Fitting a nanobody to an acyl-CoA thioesterase

The chemical problem at this site, on an acyl-CoA thioesterase from Opitutae, was to grip a stretch of β-strands and neighbouring loops rich in polar and charged side chains. Covering such groups strips away their water, so a binder must offer them new partners while finding nonpolar surface to bury. All structures and binding effects described here came from computation, not measurement.

Target sequence: MISSATSIEVRYAETDMMGIVHHASYLPWLEIARGNLLKERGISYAKLEESGILLPVVEIKMNYRRPATYDDVVTINSLIKERPFAKIRVDYELLKEDQSIASGYSIHAFMNRLGQPIKAPKFLTDKLAKEFE

Starting nanobody: QVQLVQSGGGLVQAGGSLRLSCAASVRVSDIFYMGWYRQAPGKQRELVADIISGGSTDYADSGKGRFTISRDNAKNTVYLQMNRLKPEDTAVYYCHALLIRRGRQEAWGQGTQVTVSS

Co-folded model of the target and the binder:
């Protein structure tokens, strides 16, 4: 299985009038973590898109437990536990000071430029094959 | 170094139940991923059920509706409750853990035999 850790320093612009990170700000952080997860395995979103392969989100679920605030460091642990087929599921855990503040998952579908569903491209599954043995 | 110790396997008749246990040497709440896998003779190891730290569970089709994964943070233990067992469930069962706090650690339990007689 494939895992990565990404640290984000919370920015002032990401907080609301109460000094709390707005729940929508978490989604860009997941995107960064997901990008790093794939990049560490030699897979870039830029190259996928250049090859005519899109990876849109089709489902996302988040459970928020504790707030994050300006100047916090949030570590995002991400996991792909199953070999991709037509979809990728990524599981997340967000930590502040070793304490879980949020968790969830996202599901992404492989699509071509016409918006039609496709299977995971062979070069991607071949690059990841050993990680799921 | 995380260590996993399994218990609860054995011989059971078809239609019976078993509960497998996987005790961790660290707090289960610090473990990002725990899963149960099984391997029958001559077959590849396959996922049975898993749980992530947020409490989300997933089940393979072979055990869906019959098997339940759960965890007990106080006992640092993850369970697999297996109901309505079939001879096809006969395998060695392994628990698996992944931590990524304080460095990536991955561990497998020693395995426990489950035998379901017809």
């Amino acid at each position: 299985m494939i895992s990565s850790a990404t640290s984000i320093e919370v920015r002032y612009a990401e907080t609301d009038m109460m000094g709390i990170v707005h729940h929508a700000s978490y989604l860009p952080w997941l995107e960064i973590a997901r990008g790093n997860l794939l990049k560490e395995r030699g897979i870039s979103y830029a190259k996928l898109e250049e090859s005519g392969i899109l990876l849109p989100v089709v489902e996302i679920k988040m459970n928020y437990r504790r707030p994050a605030t300006y100047d916090d460091v949030v570590t995002i642990n991400s996991l792909i536990k199953e070999r991709p087929f037509a979809k990728i599921r990524v599981d997340y855990e967000l930590l502040k000071e070793d304490q879980s503040i949020a968790s969830g998952y996202s599901i992404h579908a492989f699509m071509n430029r016409l918006g039609q569903p496709i299977k995971a491209p062979k070069f991607l599954t071949d690059k990841l094959a050993k990680e799921f043995e | 170094q995380v260590q996993l110790v399994q218990s609860g396997g054995g011989l059971v008749q078809a239609g019976g139940s078993l509960r497998l246990s996987c005790a961790a040497s660290v707090r289960v709440s610090d473990i990002f991923y725990m899963g149960w896998y099984r391997q029958a003779p001559g077959k590849q190891r396959e996922l049975v059920a898993d749980i992530i730290s947020g409490g989300s569970t997933d089940y393979a089709d072979s055990g869906k509706g019959r098997f339940t994964i759960s965890r007990d943070n106080a006992k640092n233990t993850v369970y697999l409750q297996m109901n309505r067992l079939k001879p096809e469930d006969t395998a060695v069962y392994y628990c698996h853990a992944l931590l990524i706090r304080r460095g990536r650690q991955e561990a497998w339990g020693q395995g426990t035999q489950v035998t379901v007689s017809s």

Residues are numbered sequentially along each chain, not by an antibody scheme. Every swap was in the nanobody, and each mutant was built on the running best and compared with it.

1. First came I52N, in CDR2, and the predicted call was reduced binding. The swap replaced a branched hydrocarbon with a polar amide. Neither the starting design nor the mutant could be placed reliably on the target, so contacts could not explain the result. The start remained the running best.

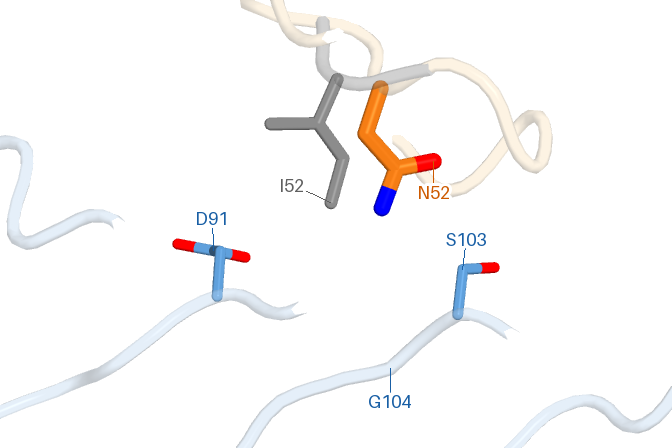
I52N near target Asp91, Ser103 and Gly104, with the old side chain gray, the new one orange and target residues blue. Dashes in these pictures mark polar contacts in a single prediction; the text follows the consensus of the predictions, so the two can differ.

2. The thing to know about F32Y, in CDR1, is that it weakened the predicted interaction. It added only a hydroxyl to the ring, but with both placements uncertain, no contact could be blamed. The swap was dropped.

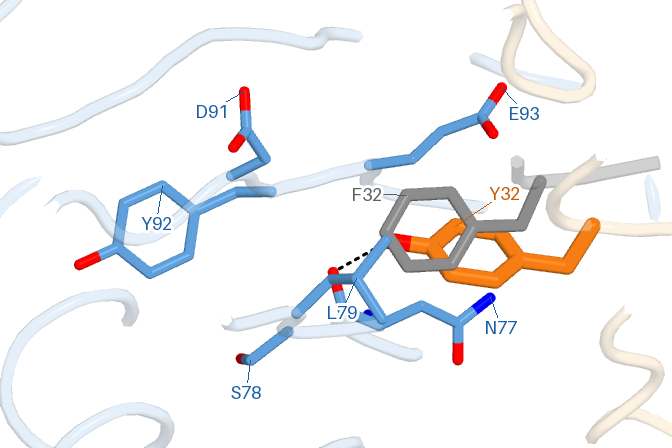
F32Y with target Asn77 to Leu79 and Asp91 to Glu93.

3. With G55Y, in CDR2, the nanobody was predicted to bind far better. A credible complex emerged, with Tyr55 lying against target Arg65. Glycine has no side chain to offer, whereas an aromatic ring can cover arginine's flat, charged end, which plausibly helped anchor the loop. This became the running best.

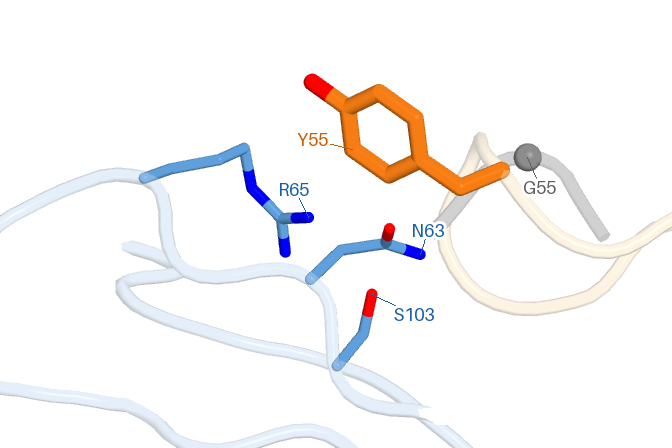
G55Y with target Asn63, Arg65 and Ser103.

4. For S56N, next door, the predicted affinity class was improved. Ser56 had hydrogen-bonded to target Arg89, while Asn56 bonded to target Lys61 instead. The longer amide may have reached a better-placed partner. The swap was carried forward.

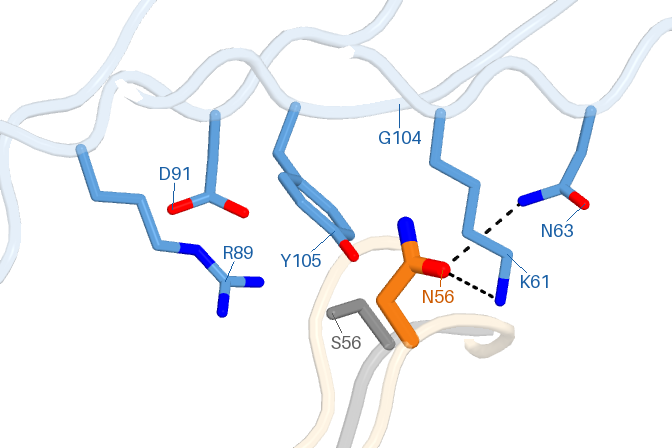
S56N with target Lys61, Asn63, Arg89 and Asp91.

5. The predicted effect of M34I, I52L and Y55G together was much weaker binding. Gly55 gave up the tyrosine's hydrogen bond and contact with target Arg65. Leu52 kept target Asp91 but lost Lys81, and position 34 had no steady contact either way. Binder Arg101 also switched its salt bridge from target Glu93 to Asp98. Removing the tyrosine was the natural suspect, though it was not isolated here. None was kept.

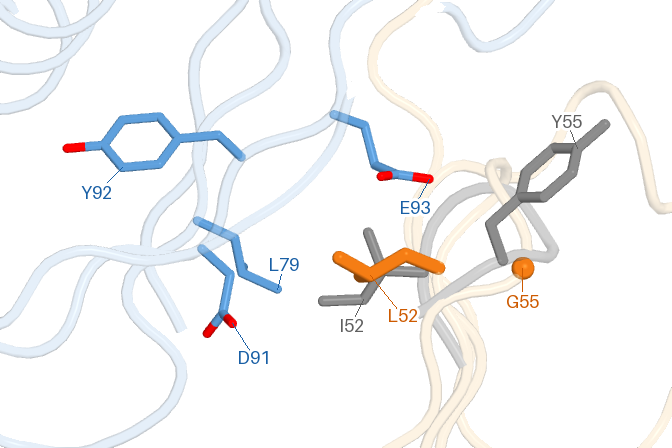
I52L and Y55G near target Leu79 and Asp91 to Glu93, with the old binder laid onto the new pose.

6. The mutant carrying N56Q, D58M and R101F was predicted to perform far worse than the running best. Gln56 lost the bond to target Lys61, and Met58 touched target Lys81 without Asp58's salt bridges to Lys81 and Arg89. In CDR3, Phe101 lay against target Thr75, Leu95 and Asp98 but could not replace arginine's salt bridge to Glu93. Losing so many polar partners probably outweighed the new packing, and the mutant was discarded.

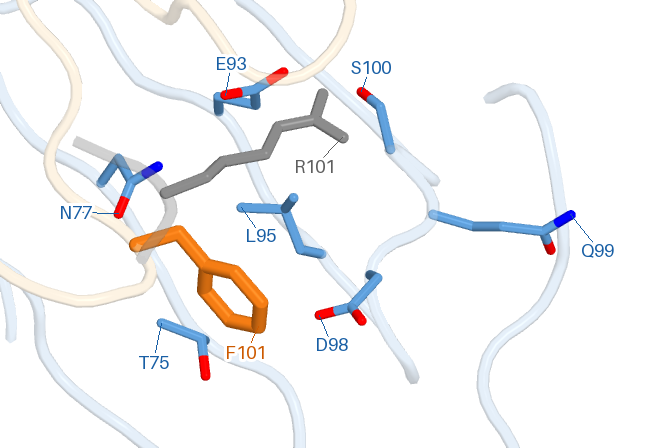
R101F with target Thr75, Glu93, Leu95 and Asp98.

7. F32Y was tried again on the running best, and the predicted call was sharply reduced binding. Phe32 had rested across target Asn77, Ser78, Leu79, Asp91, Tyr92 and Glu93, but with tyrosine no reliable complex remained. This single swap suggested a snug seat, lacking either room or a partner for the hydroxyl. Phenylalanine stayed.

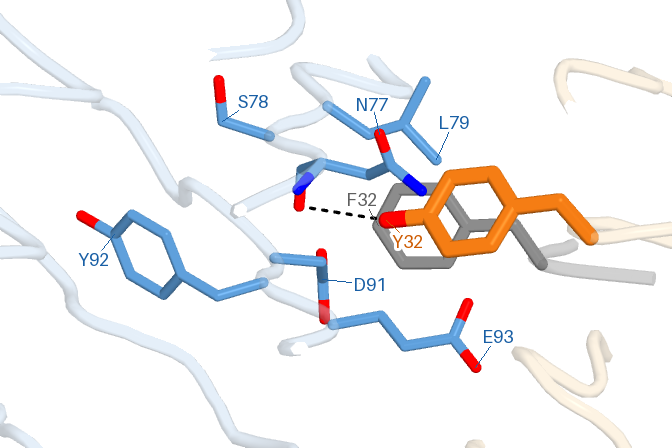
F32Y with target Asn77 to Leu79 and Asp91 to Glu93.

8. Taken together, Y33F, D50T and R101S weakened the predicted interaction. Phe33 preserved the tyrosine's contacts with target Met1, Leu79 and Lys81. Thr50 still touched target Lys81 but formed no salt bridge, while Ser101 lost the one to target Glu93 and only grazed Asn77 and Leu95. The missing charges seemed likelier causes than the missing ring hydroxyl. The running best stood.

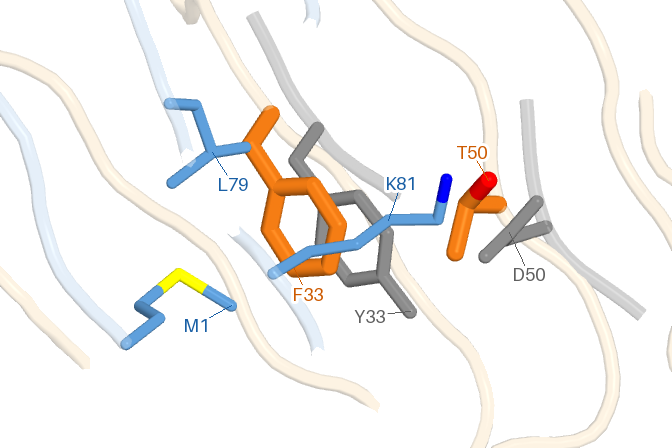
Y33F and D50T with target Met1, Leu79 and Lys81.

9. With D50T, I52M and R102E, the nanobody was predicted to bind far worse. Thr50 held target Lys81 by a hydrogen bond in place of a salt bridge, and Glu102 lost arginine's pairing with target Asp98, now a like charge. The binder shifted, with Met52 spreading onto target Asn77, Leu79, Tyr92 and Glu93 while Phe32 lost the latter two. Methionine may have competed for the ring's seat. Nothing was retained.

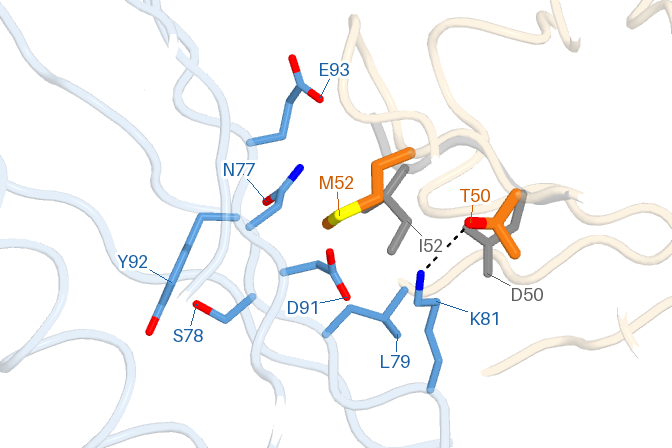
I52M and D50T near target Leu79, Lys81 and Asp91 to Glu93, with the old binder laid onto the new pose.

10. For F32H, I52T and N56H, the predicted affinity class was severely compromised. The model no longer found a dependable placement. The swaps put more polar groups where Phe32 had covered the strands and Ile52 had met target Lys81 and Asp91, and removed Asn56's link to target Lys61. Lost nonpolar burial was a plausible cause, and the set was rejected.

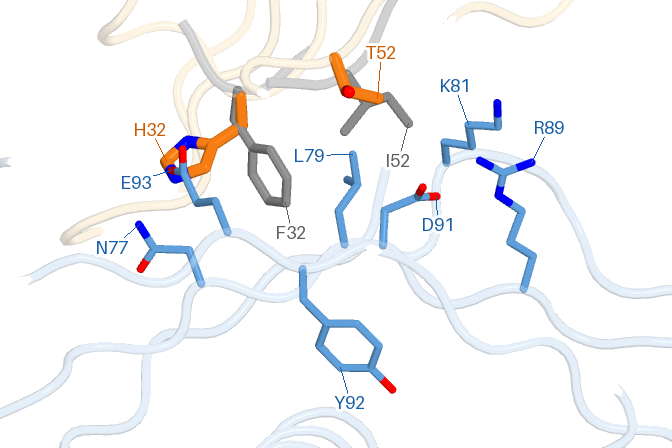
F32H and I52T near target Leu79, Lys81 and Asp91, with the mutant laid onto the earlier design's pose.

11. The computed effect of I31L, M34I and I100M was stronger binding. CDR1 positions 31 and 34 made no steady target contact before or after. In CDR3, Met100 kept isoleucine's contacts with target Ser3 and Asn77 and added Ser4, while binder Arg101 gained contact with target Asp98 and lost its salt bridge to Glu93. Flexible methionine may have fitted the surface better, but the CDR1 swaps could have helped indirectly. All three entered the running best.

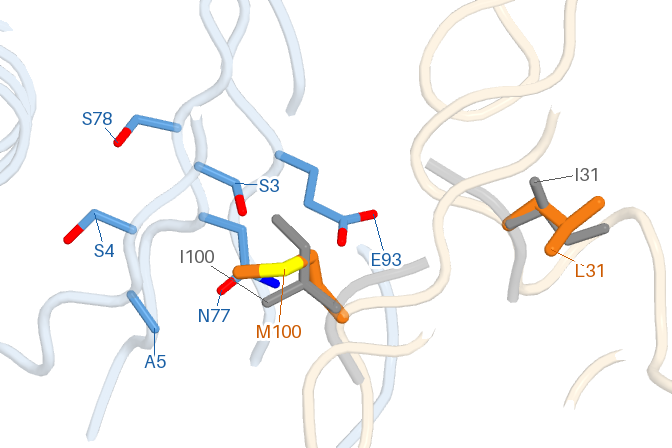
I100M and I31L with target Ser3, Ser4, Ala5 and Asn77.

12. The mutant with I52L, Y55G and R104P was predicted to perform far worse than the running best. Again Leu52 lost target Lys81 and Gly55 left target Arg65 uncovered. Proline, unable to donate hydrogen bonds, also forfeited those from binder Arg104 to target Ser3 and the Met1 backbone. Any of these losses could have mattered, and none of the swaps was kept.

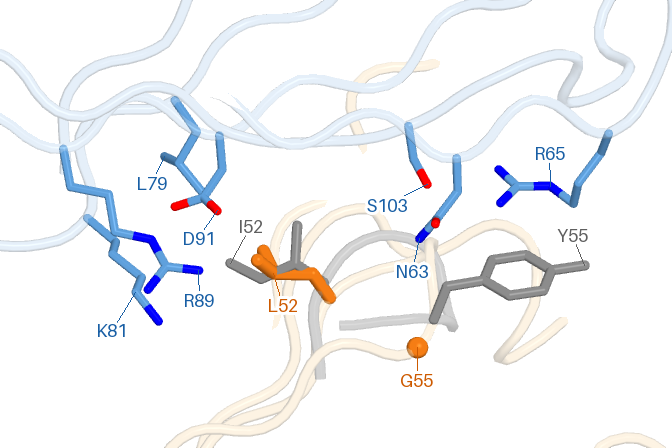
I52L and Y55G with target Arg65, Lys81 and Asp91.

13. Next came D50E, Y55E and R102N, and the predicted call was little change in binding. Glu50 maintained the salt bridge to target Lys81, and Glu55 formed one with target Arg65 while hydrogen-bonding to Asn63. Asn102, however, only brushed target Asp98, and binder Asp58 lost its pairing with Lys81. Gains may have offset losses, with an acid standing in for the ring at 55. The running best was unchanged.

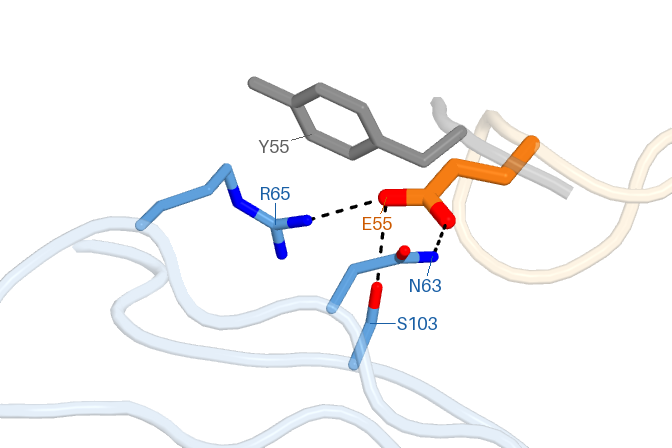
Y55E with target Asn63, Arg65 and Ser103.

14. The combination of F32Y, S53W and N56Q greatly weakened the predicted interaction, leaving no trustworthy complex. Ser53 had only skimmed target Glu93 and Ser103, and Asn56 by now only skimmed target Lys61 and its neighbours. Tryptophan may have been too bulky, but F32Y alone had already been enough to unsettle the binder. The swaps were dropped.

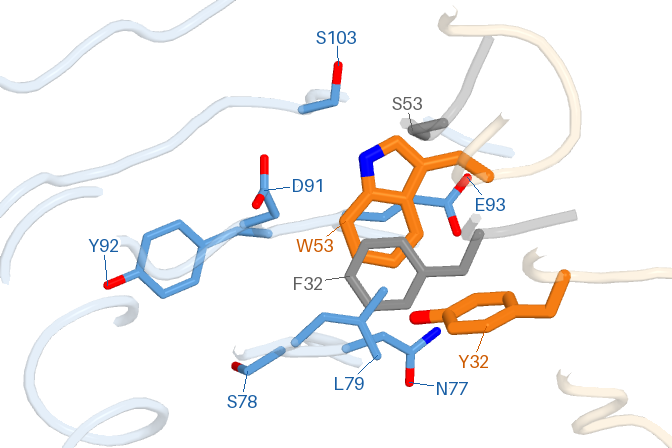
F32Y and S53W with target Leu79, Asp91 to Glu93 and Ser103.

15. With S53N, L98Q and R104I, the nanobody was predicted to bind far worse, and its position became uncertain. Binder Leu98 had lain against target Met1, while Arg104 had hydrogen-bonded to that residue's backbone and to target Ser3. The swaps made a greasy contact polar and a polar contact greasy, besides enlarging residue 53. Their effects could not be separated, and none was kept.

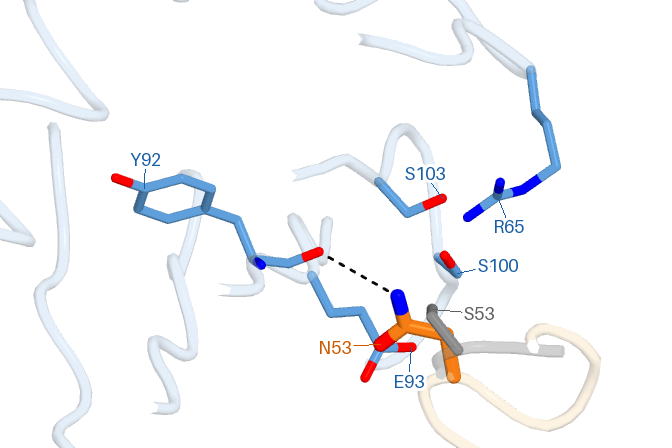
S53N with target Arg65, Tyr92, Glu93 and Ser103.

16. For S53F, Y55F and R101W, the predicted affinity class was again severely compromised, with no convincing placement. Phe55 retained a ring like the one that had met target Arg65, but large aromatics replaced small Ser53 and charged Arg101, which had touched target Leu95 and bonded to the Asp98 backbone. Crowding was one possible explanation. The running best stood.

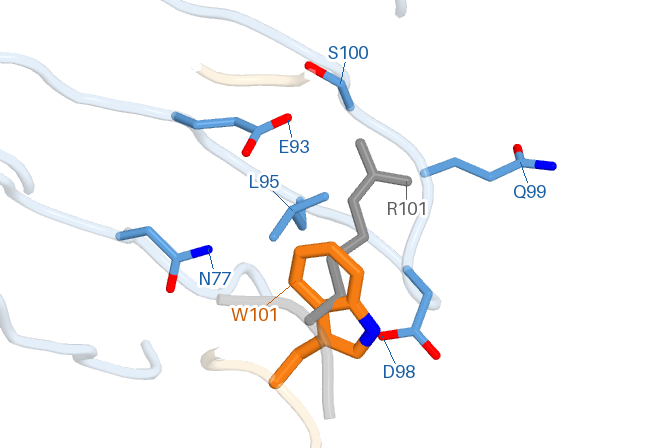
R101W with target Glu93, Leu95 and Asp98.

17. The predicted effect of F32Y, Y55N and N56T was much weaker binding. The ring against target Arg65 was removed, and the mutant found no settled position. As that had happened with every Tyr32 mutant, little could be learned about the CDR2 swaps. All were discarded.

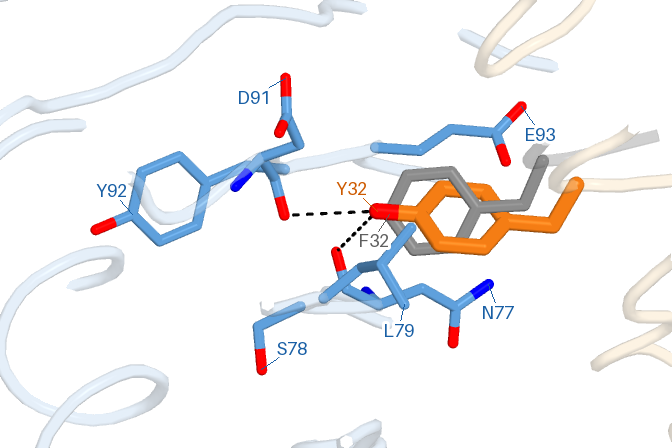
F32Y with target Asn77 to Leu79 and Asp91 to Glu93.

18. The mutant with Y55Q, D58V and L98I was predicted to perform on par with the running best. Ile98 still met target Met1, but Gln55 hardly reached target Arg65, and Val58 lost the salt bridges to target Lys81 and Arg89. New hydrogen bonds from binder Ser53 and the Met100 backbone, and a restored salt bridge from Arg101 to target Glu93, may have compensated. Neither Tyr55 nor Asp58 therefore looked indispensable, though both stayed.

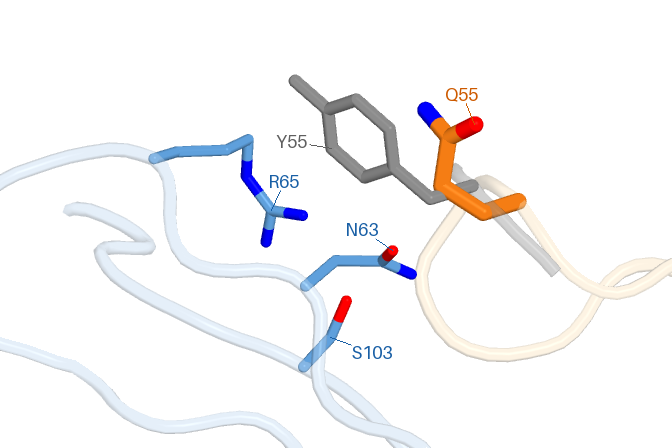
Y55Q with target Asn63, Arg65 and Ser103.

The overall best was mutant 11, carrying I31L, M34I, G55Y, S56N and I100M. It had a confidently modelled interface and was predicted to bind far better than the start.

Final nanobody: QVQLVQSGGGLVQAGGSLRLSCAASVRVSDLFYIGWYRQAPGKQRELVADIISGYNTDYADSGKGRFTISRDNAKNTVYLQMNRLKPEDTAVYYCHALLMRRGRQEAWGQGTQVTVSS

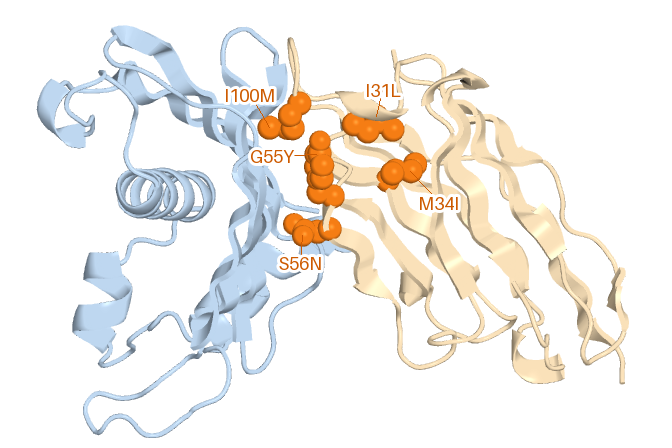
The final complex, with the target pale blue, the binder pale orange and side chains that differ from the start as orange spheres.

The predictions favored phenylalanine at binder position 32, across the target strands around Leu79 and Tyr92, supported by Tyr33 and by Ile52 against target Lys81 and Asp91. They favored acids facing target Lys81 and Arg89, supplied by Asp50 and, less critically, Asp58. At 55, tyrosine suited target Arg65, with glutamate and glutamine tolerated alongside other swaps, and at 56 asparagine beat serine. In CDR3, the best design set nonpolar residues at 98 and 100 against the target's first few residues, with Arg101 and Arg102 engaging target Asp98 and Arg104 bonding to target Met1 and Ser3.

The clearest things to avoid were tyrosine at 32 and glycine at 55. Larger residues at 53, any replacement of Ile52, and loss of Arg101 or Arg104 also accompanied weaker predicted binding, although mostly in combinations that left the individual blame uncertain.